# Nanobody swaps against a Butyrivibrio N-acetyltransferase

A phenylalanine on a β-strand gave this site its character: an aromatic ring in a neighborhood crowded with lysines and glutamates. It belongs to the target, a RimJ/RimL-family protein N-acetyltransferase from Butyrivibrio, and the binder was a 112-residue nanobody. Nothing here was measured: the complexes were modelled, and each swap's effect on binding was estimated from the modelled interface.

Target sequence: MKYDIVGKTIGLRKMKIDDCEKIVEWRNNERVRERYVYREKFSLEAQQKYYKEQVQTKNVFQYMICELNNNDRAIGSVVFKDYKLSDRQIEYGLFIGEDDTIGKGYGKETAQLSMELGFEKFEVDRIISSIFCDNIPSLVIHIKAGMLPCMILHDVECTDGERKDMIILEAKRKNT

Starting nanobody: EVQLVESGGGLVQAGGSLRLSCVASGIDGFLGAGAWYRQPPGNERDWVATISRRGTDYADSVKGRFTVSRDNAKNTLYLQMNSLEPEDTATYYCWDKVYEIWGQGTLVTVSS

Folding the sequences together gives this model.
Amino acid sequence: MKYDIVGKTIGLRKMKIDDCEKIVEWRNNERVRERYVYREKFSLEAQQKYYKEQVQTKNVFQYMICELNNNDRAIGSVVFKDYKLSDRQIEYGLFIGEDDTIGKGYGKETAQLSMELGFEKFEVDRIISSIFCDNIPSLVIHIKAGMLPCMILHDVECTDGERKDMIILEAKRKNT
Amino acid sequence: EVQLVESGGGLVQAGGSLRLSCVASGIDGFLGAGAWYRQPPGNERDWVATISRRGTDYADSVKGRFTVSRDNAKNTLYLQMNSLEPEDTATYYCWDKVYEIWGQGTLVTVSS
Repeated sequence: MKYDIVGKTIGLRKMKIDDCEKIVEWRNNERVRERYVYREKFSLEAQQKYYKEQVQTKNVFQYMICELNNNDRAIGSVVFKDYKLSDRQIEYGLFIGEDDTIGKGYGKETAQLSMELGFEKFEVDRIISSIFCDNIPSLVIHIKAGMLPCMILHDVECTDGERKDMIILEAKRKNT
Repeated sequence: EVQLVESGGGLVQAGGSLRLSCVASGIDGFLGAGAWYRQPPGNERDWVATISRRGTDYADSVKGRFTVSRDNAKNTLYLQMNSLEPEDTATYYCWDKVYEIWGQGTLVTVSS
């Protein structure tokens, strides 16, 4: 298995077309789905189209979170998008898809590795993430990974009509 | 789609100079960290030089003779090659770190 970055318990590898089935399963899981503005359920065909049009074209950079020492089992995903060289900025998000891995610290480790990968690979000075204000576990994980609140988006309308506040977190490259 | 296109190769006598260019297209003003590699005839592709936000780095065989630079406004990576030797004969490729893609290559031939 070729990993783009390897941590203590998980690694991040590039998404492949065969991962689309797991992505669909995870994105349609209510625990995951409620964390997104786009609330519609995915078909496999739609996810495969997204892969071909967005991931293969490198318009977004999507990775699978894999358990080291468990046959490289994929358990979630990381996406980097909206790369803006002029602003030296990229947006990022993560989700843990497999319910049986909740509480194992994979989210925290993924956030840490994602900051390292993002600053190293993309040559950016700033990484941002948009997180619903009531998603406390994600906020805690990302603050512990070195991100800080910088903006609140009020009254964001999800595709199912629910309206929620989101917070923009940012991480800045450390001076060396 | 992101593409890298090298140019500036050709035939030059030993001791001469060439400037290679690598133009990125399909991205919004971006050529991030990049590198030059070369493949001598019948051999494997060898690293030559890298430029990133941390600065530049060079293979020992080209230090002091080659200079890598970039112009982000033109989406272009450059390799200035001076004091060329016959051993520098190779197809030169650029590489983009963000997109992990290669250019098509440009041939440099250094005659004795």

Residues are numbered sequentially along each chain, without an antibody numbering scheme. In the starting model, the binder's CDR3 lay against that phenylalanine, F61, and the target's helical stretch from E120 to F122, while binder E100 formed salt bridges with target K14 and K121. CDR1 touched target L85 and E123, and CDR2 reached E123 and R173. Each trial was compared with the parent, the best design up to that point.

## 1. R54N in CDR2

R54N was predicted to be tolerated, leaving the design about level with its parent. The arginine had only grazed target E120, and the shorter, neutral asparagine made no lasting contact. This position apparently contributed little in the starting pose. The parent was kept.

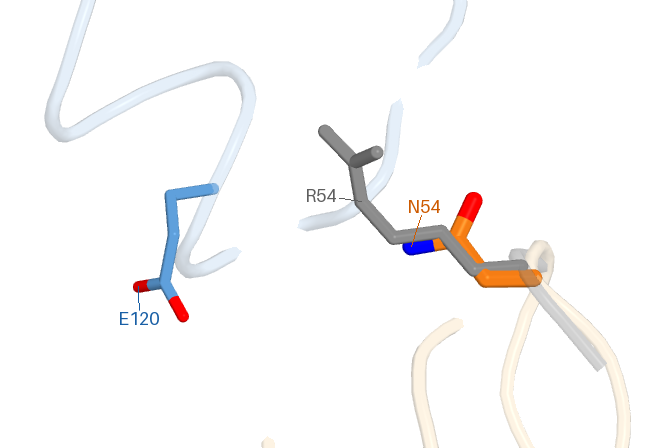
R54N near target E120, with the old side chain in gray, the new one in orange and target residues in blue. Dashes in these pictures mark polar contacts in a single prediction; the text counts only contacts that most of the models share.

## 2. R53V/Y99I in CDR2 and CDR3

R53V/Y99I was disfavored by the calculation. Binder R53 had rested against target E123 and R173, with a backbone hydrogen bond to E123. Binder Y99 had covered target K58 and F61 and bonded to K58 through its own backbone. The variant could not be placed reliably. Short, branched side chains may lack the reach for these contacts, but neither swap was tested alone.

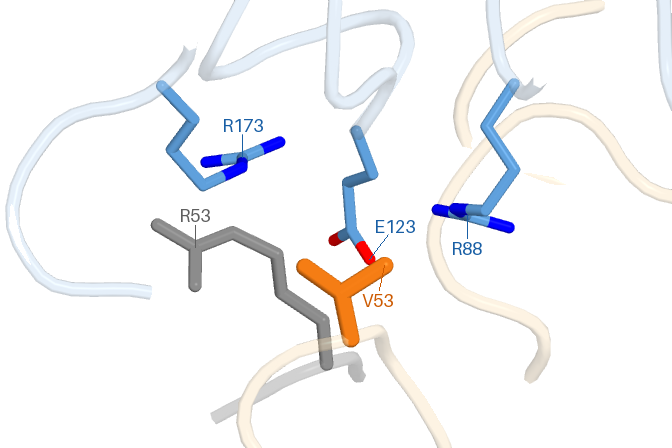
R53V with target R88, E123 and R173.

## 3. F30Q/S52F in CDR1 and CDR2

F30Q/S52F was a much poorer predicted binder. Binder F30 had made a hydrophobic contact with target L85, while S52 sat at the fringe of target E123. The swaps removed one aromatic ring and added another beside a carboxylate. Either could have been costly, and the resulting model was too uncertain to tell them apart.

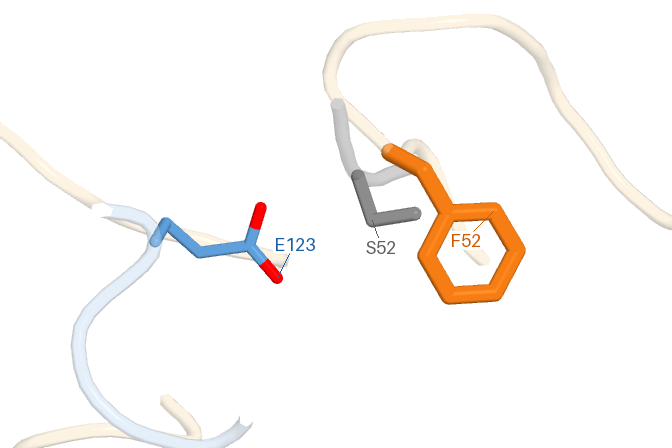
S52F beside target E123, with the variant laid onto the parent's pose.

## 4. G29I/V98N in CDR1 and CDR3

G29I/V98N underperformed badly in silico and gave no trustworthy pose. Binder V98 had nestled against target F61 and F122, its backbone hydrogen-bonded to K121, and a polar amide is a poor match for those rings. Binder G29 had only brushed target L85, but replacing glycine could also have constrained the loop, so the cause remained open.

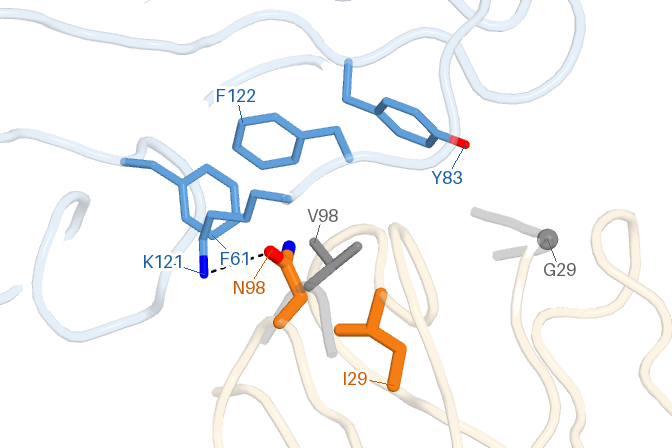
V98N and G29I with target F61, Y83, K121 and F122.

## 5. K97G/Y99F in CDR3

The calculation disfavored K97G/Y99F. Binder K97 had formed salt bridges with target E120 and E123 and a hydrogen bond to the E120 backbone, none of which a glycine could supply in the same way. Phenylalanine kept the ring that Y99 had laid against target K58 and F61. That made K97G the likelier cause, although the swaps came together and the variant's placement was unreliable.

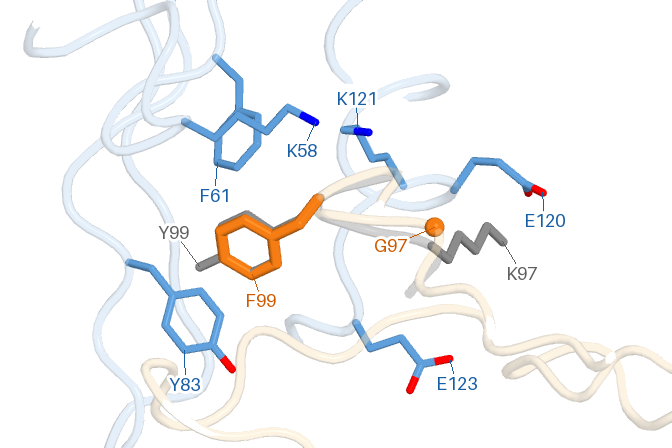
Y99F and K97G with target K58, F61, Y83, E120, K121 and E123.

## 6. V98W in CDR3

V98W was predicted to be severely damaging. The valine's fit against target F61 and F122 gave way to a model with no dependable binding mode. Tryptophan is also hydrophobic, so the result suggested that space here was too limited for an indole ring.

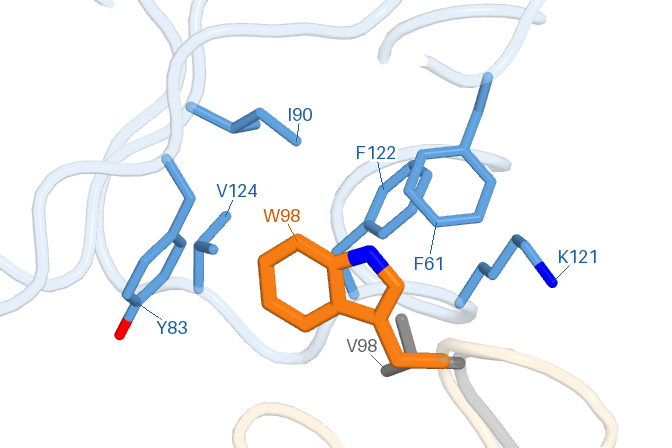
V98W with target F61, Y83, I90, K121, F122 and V124.

## 7. V98D in CDR3

V98D was strongly disfavored by the calculation, and its pose was uncertain. Aspartate is close to valine in size, but it would put a charge against target F61 and F122, probably at a high cost in lost hydration. Together with V98W and the V98N pair, this pointed to a need for a side chain both compact and nonpolar.

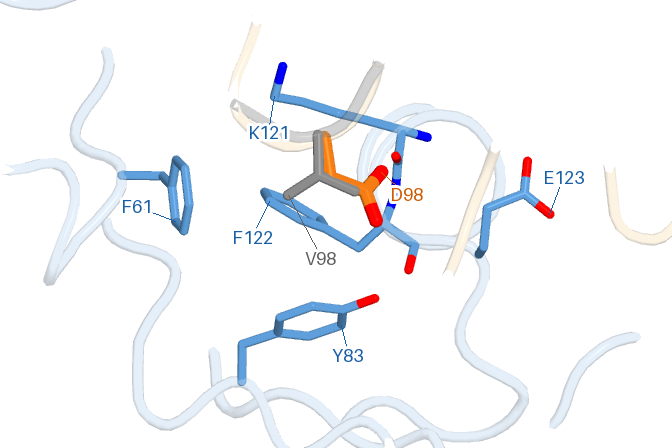
V98D laid onto the parent's pose, with target F61, Y83, K121, F122 and E123.

## 8. K97D/V98W in CDR3

K97D/V98W also fell far below the parent in silico, with no credible pose. Aspartate reversed the charge that had paired with target E120 and E123, and tryptophan again replaced the valine beside F61 and F122. Since V98W alone had caused a large drop, the cost of the charge reversal could not be read separately.

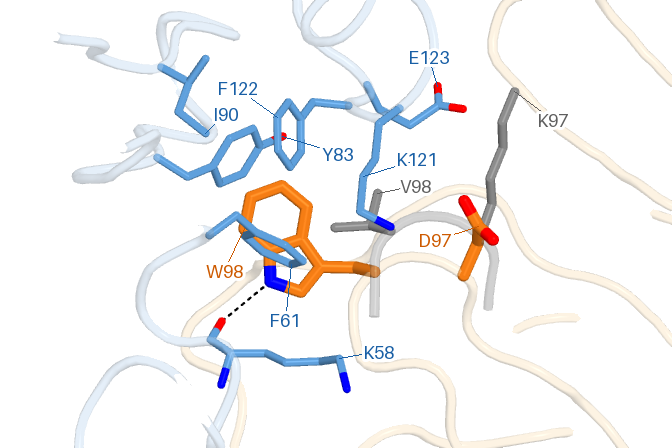
V98W and K97D with target K58, F61, Y83, I90, K121, F122 and E123.

## 9. I27L/D28Y in CDR1

I27L/D28Y was a better predicted binder and became the parent. Neither original residue had held a contact with the target. Now L27 leaned on target N59, while Y28 lay against N59, F61 and Y83 and hydrogen-bonded to the backbones of N59 and D82. Tyrosine suits such a surface because it offers both a broad ring and a polar tip, though this trial did not separate the two swaps.

The pose shifted as well. Binder L31 gained contact with target F61, and V98 with K121. Binder K97 lost its salt bridges to target E120 and E123, and V98 its backbone bond to K121. The new contacts apparently outweighed those losses.

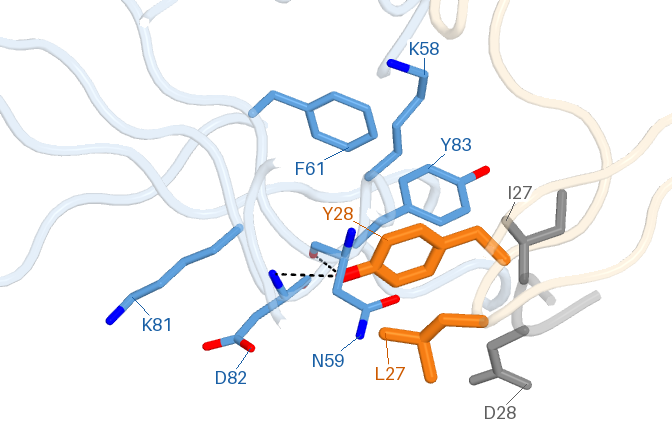
D28Y and I27L with target K58, N59, F61, K81, D82 and Y83, the old binder laid onto the new pose.

## 10. S52H in CDR2

S52H underperformed the new parent in silico. Histidine, like serine, only skimmed target E123. Elsewhere, binder Y28 lost contact with target F61, and R54 lost the salt bridge it made with E120 in this parent. A ring at position 52 may have nudged the binder without adding anything, a reading that would also fit the S52F pair.

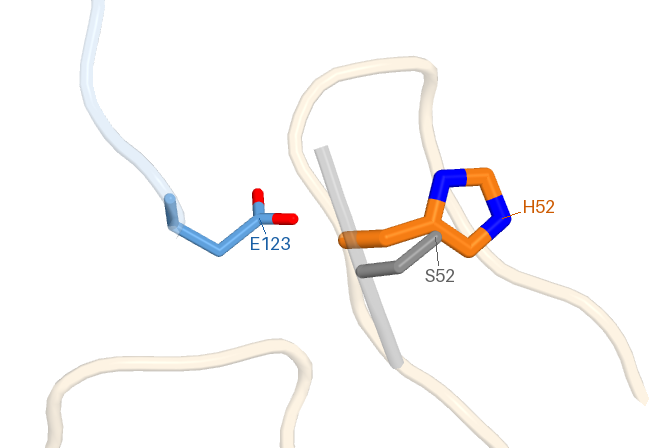
S52H beside target E123.

## 11. L31G in CDR1

L31G was predicted to be damaging. The leucine had pressed against target F61 and Y83, whereas glycine offered only a backbone hydrogen bond to target R88. Binder K97 recovered its salt bridges and V98 its backbone bond, but Y28 lost its hold on target N59 and its bond to D82. The nonpolar side chain at 31 seemed to support the neighboring tyrosine's position.

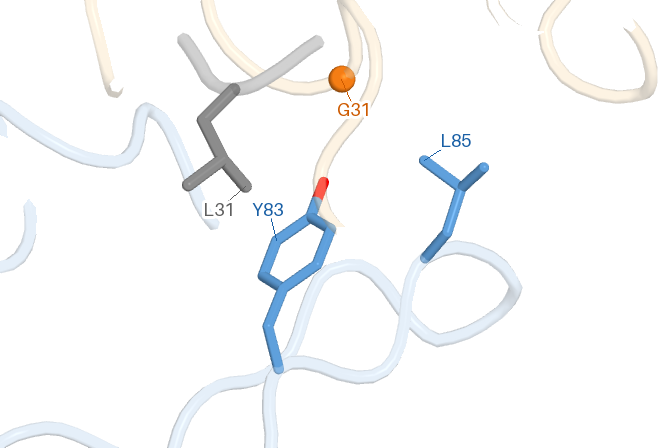
L31G with target Y83 and L85, the old binder laid onto the new pose.

## 12. L31K in CDR1

L31K was a far poorer predicted binder. Lysine still touched target Y83 and made a backbone-to-backbone bond with E123, but it gave up F61, and binder L27 and Y28 came away from target N59. Added salt bridges, from binder R70 to target E123 and K97 to E120, did not compensate. A charged tip probably suited this aromatic patch poorly.

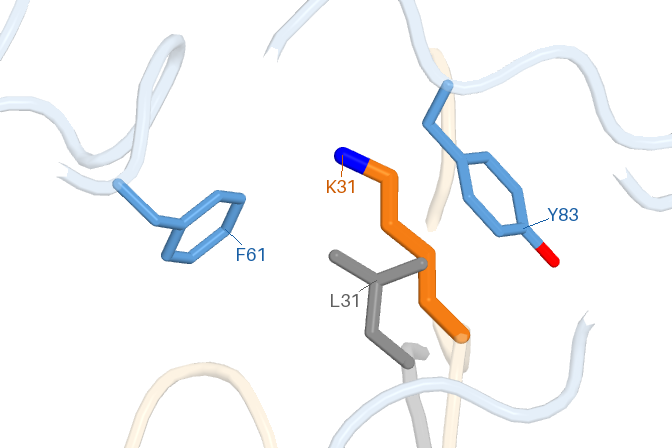
L31K with target F61 and Y83.

## 13. A33S in CDR1

A33S was disfavored by the calculation. Both alanine and serine made only marginal contact with target E123, and the salt bridge to target E120 passed from binder R54 to K97. These small changes did not explain the decline.

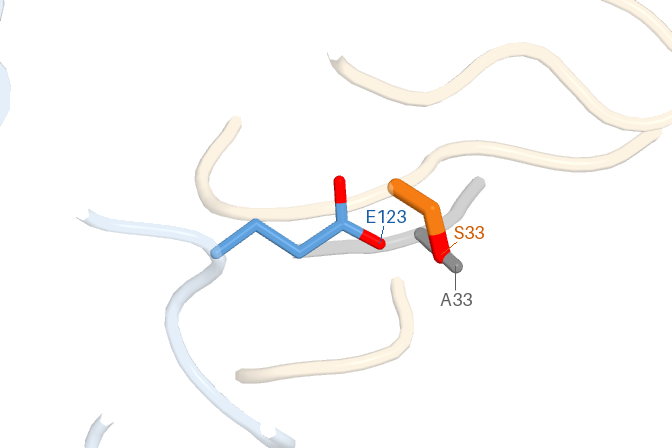
A33S beside target E123.

## 14. Y28T in CDR1

Y28T was predicted to be highly damaging, and the binder could no longer be positioned with confidence. Threonine retains a hydroxyl but has neither the reach that took tyrosine to the backbones of target N59 and D82 nor the ring that met F61 and Y83. This single swap supported Y28 as a major contributor to the gain in trial 9.

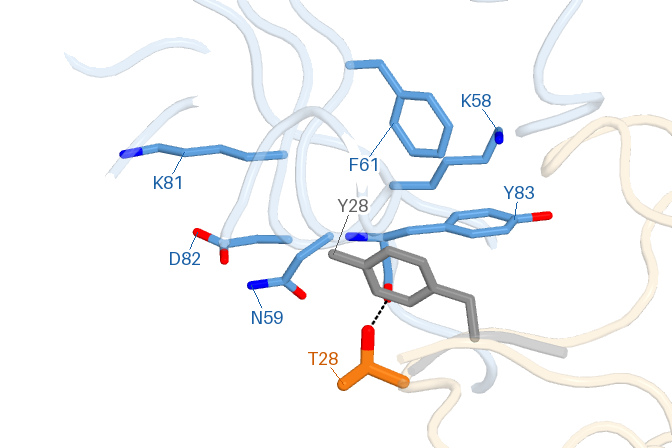
Y28T with target K58, N59, F61, K81, D82 and Y83.

## 15. G34Q/R54K in CDR1 and CDR2

G34Q/R54K outperformed the parent in silico and replaced it. Position 34 made no sustained target contact before or after, and K54 gave up the arginine's salt bridge to target E120. Binder V98 and Y99 regained backbone hydrogen bonds to target K121 and K58, respectively, while Y28 lost contact with F61. The benefit may have come indirectly from a better-seated CDR3, and neither swap could be credited alone.

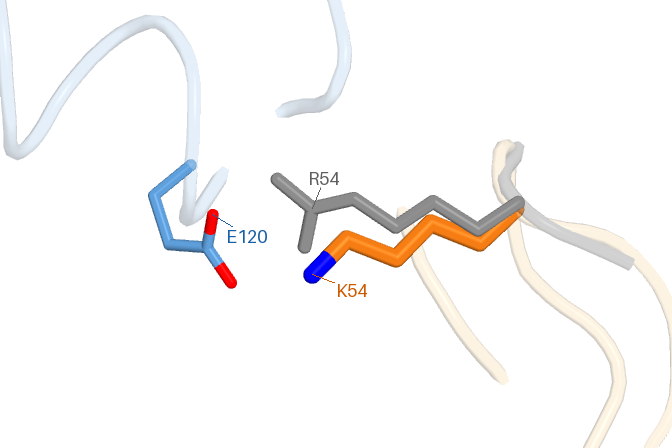
R54K near target E120.

## 16. L31M in CDR1

L31M was predicted to be advantageous and was carried forward. Methionine kept the leucine's contacts with target F61 and Y83 and extended to F122. Its flexible, sulfur-containing chain suits aromatic rings, and it plausibly supplied the reach that glycine lacked without the charge that lysine brought.

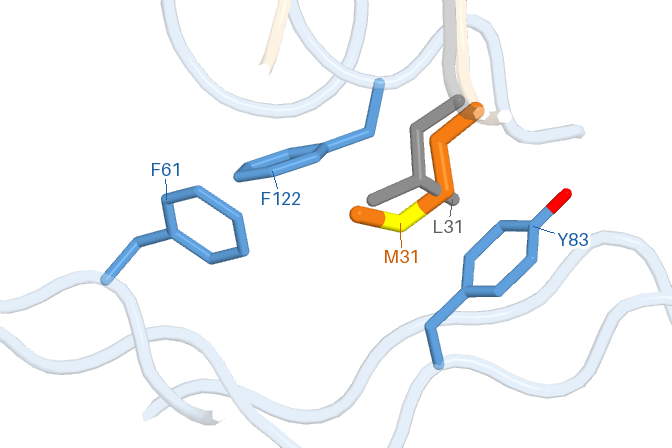
L31M with target F61, Y83 and F122.

## What this target wants from a binder

The best design carried I27L/D28Y/L31M/G34Q/R54K. It was a much better predicted binder than the start, with a confidently modelled interface.

Final nanobody: EVQLVESGGGLVQAGGSLRLSCVASGLYGFMGAQAWYRQPPGNERDWVATISRKGTDYADSVKGRFTVSRDNAKNTLYLQMNSLEPEDTATYYCWDKVYEIWGQGTLVTVSS

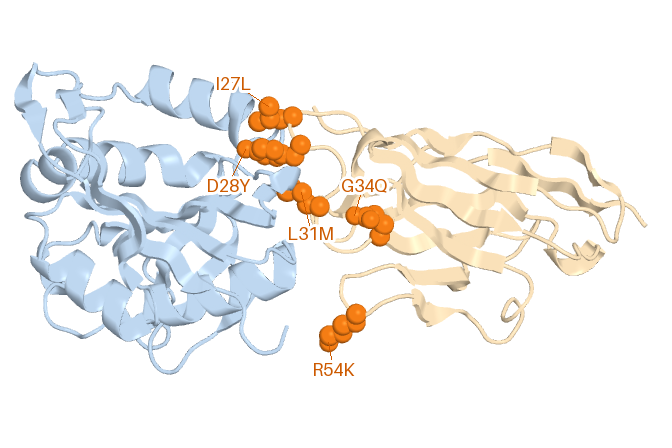
The final complex, with the target in pale blue, the binder in pale orange and side chains that differ from the start as orange spheres.

The predictions favored well-fitted coverage of the target's aromatic patch, F61, Y83 and F122. That meant a compact, nonpolar valine at binder position 98 and a longer nonpolar chain at 31, with methionine preferred to leucine. They also favored tyrosine at 28, lying against target Y83 and bonding to the backbones of N59 and D82, accompanied by L27.

Around this core, the final model paired binder K97 with target E120, E100 with K14 and K121, and R53 with D125, while Y99 covered K58 and F61. These residues were never swapped alone, so the case for keeping them is less direct.

The calculations argued against bulk or charge at 98, glycine or lysine at 31, threonine at 28, histidine at 52 and serine at 33. Extra salt bridges did not rescue variants that loosened CDR1's contacts, so the predictions favored securing the aromatic patch and the adjoining N59 loop first.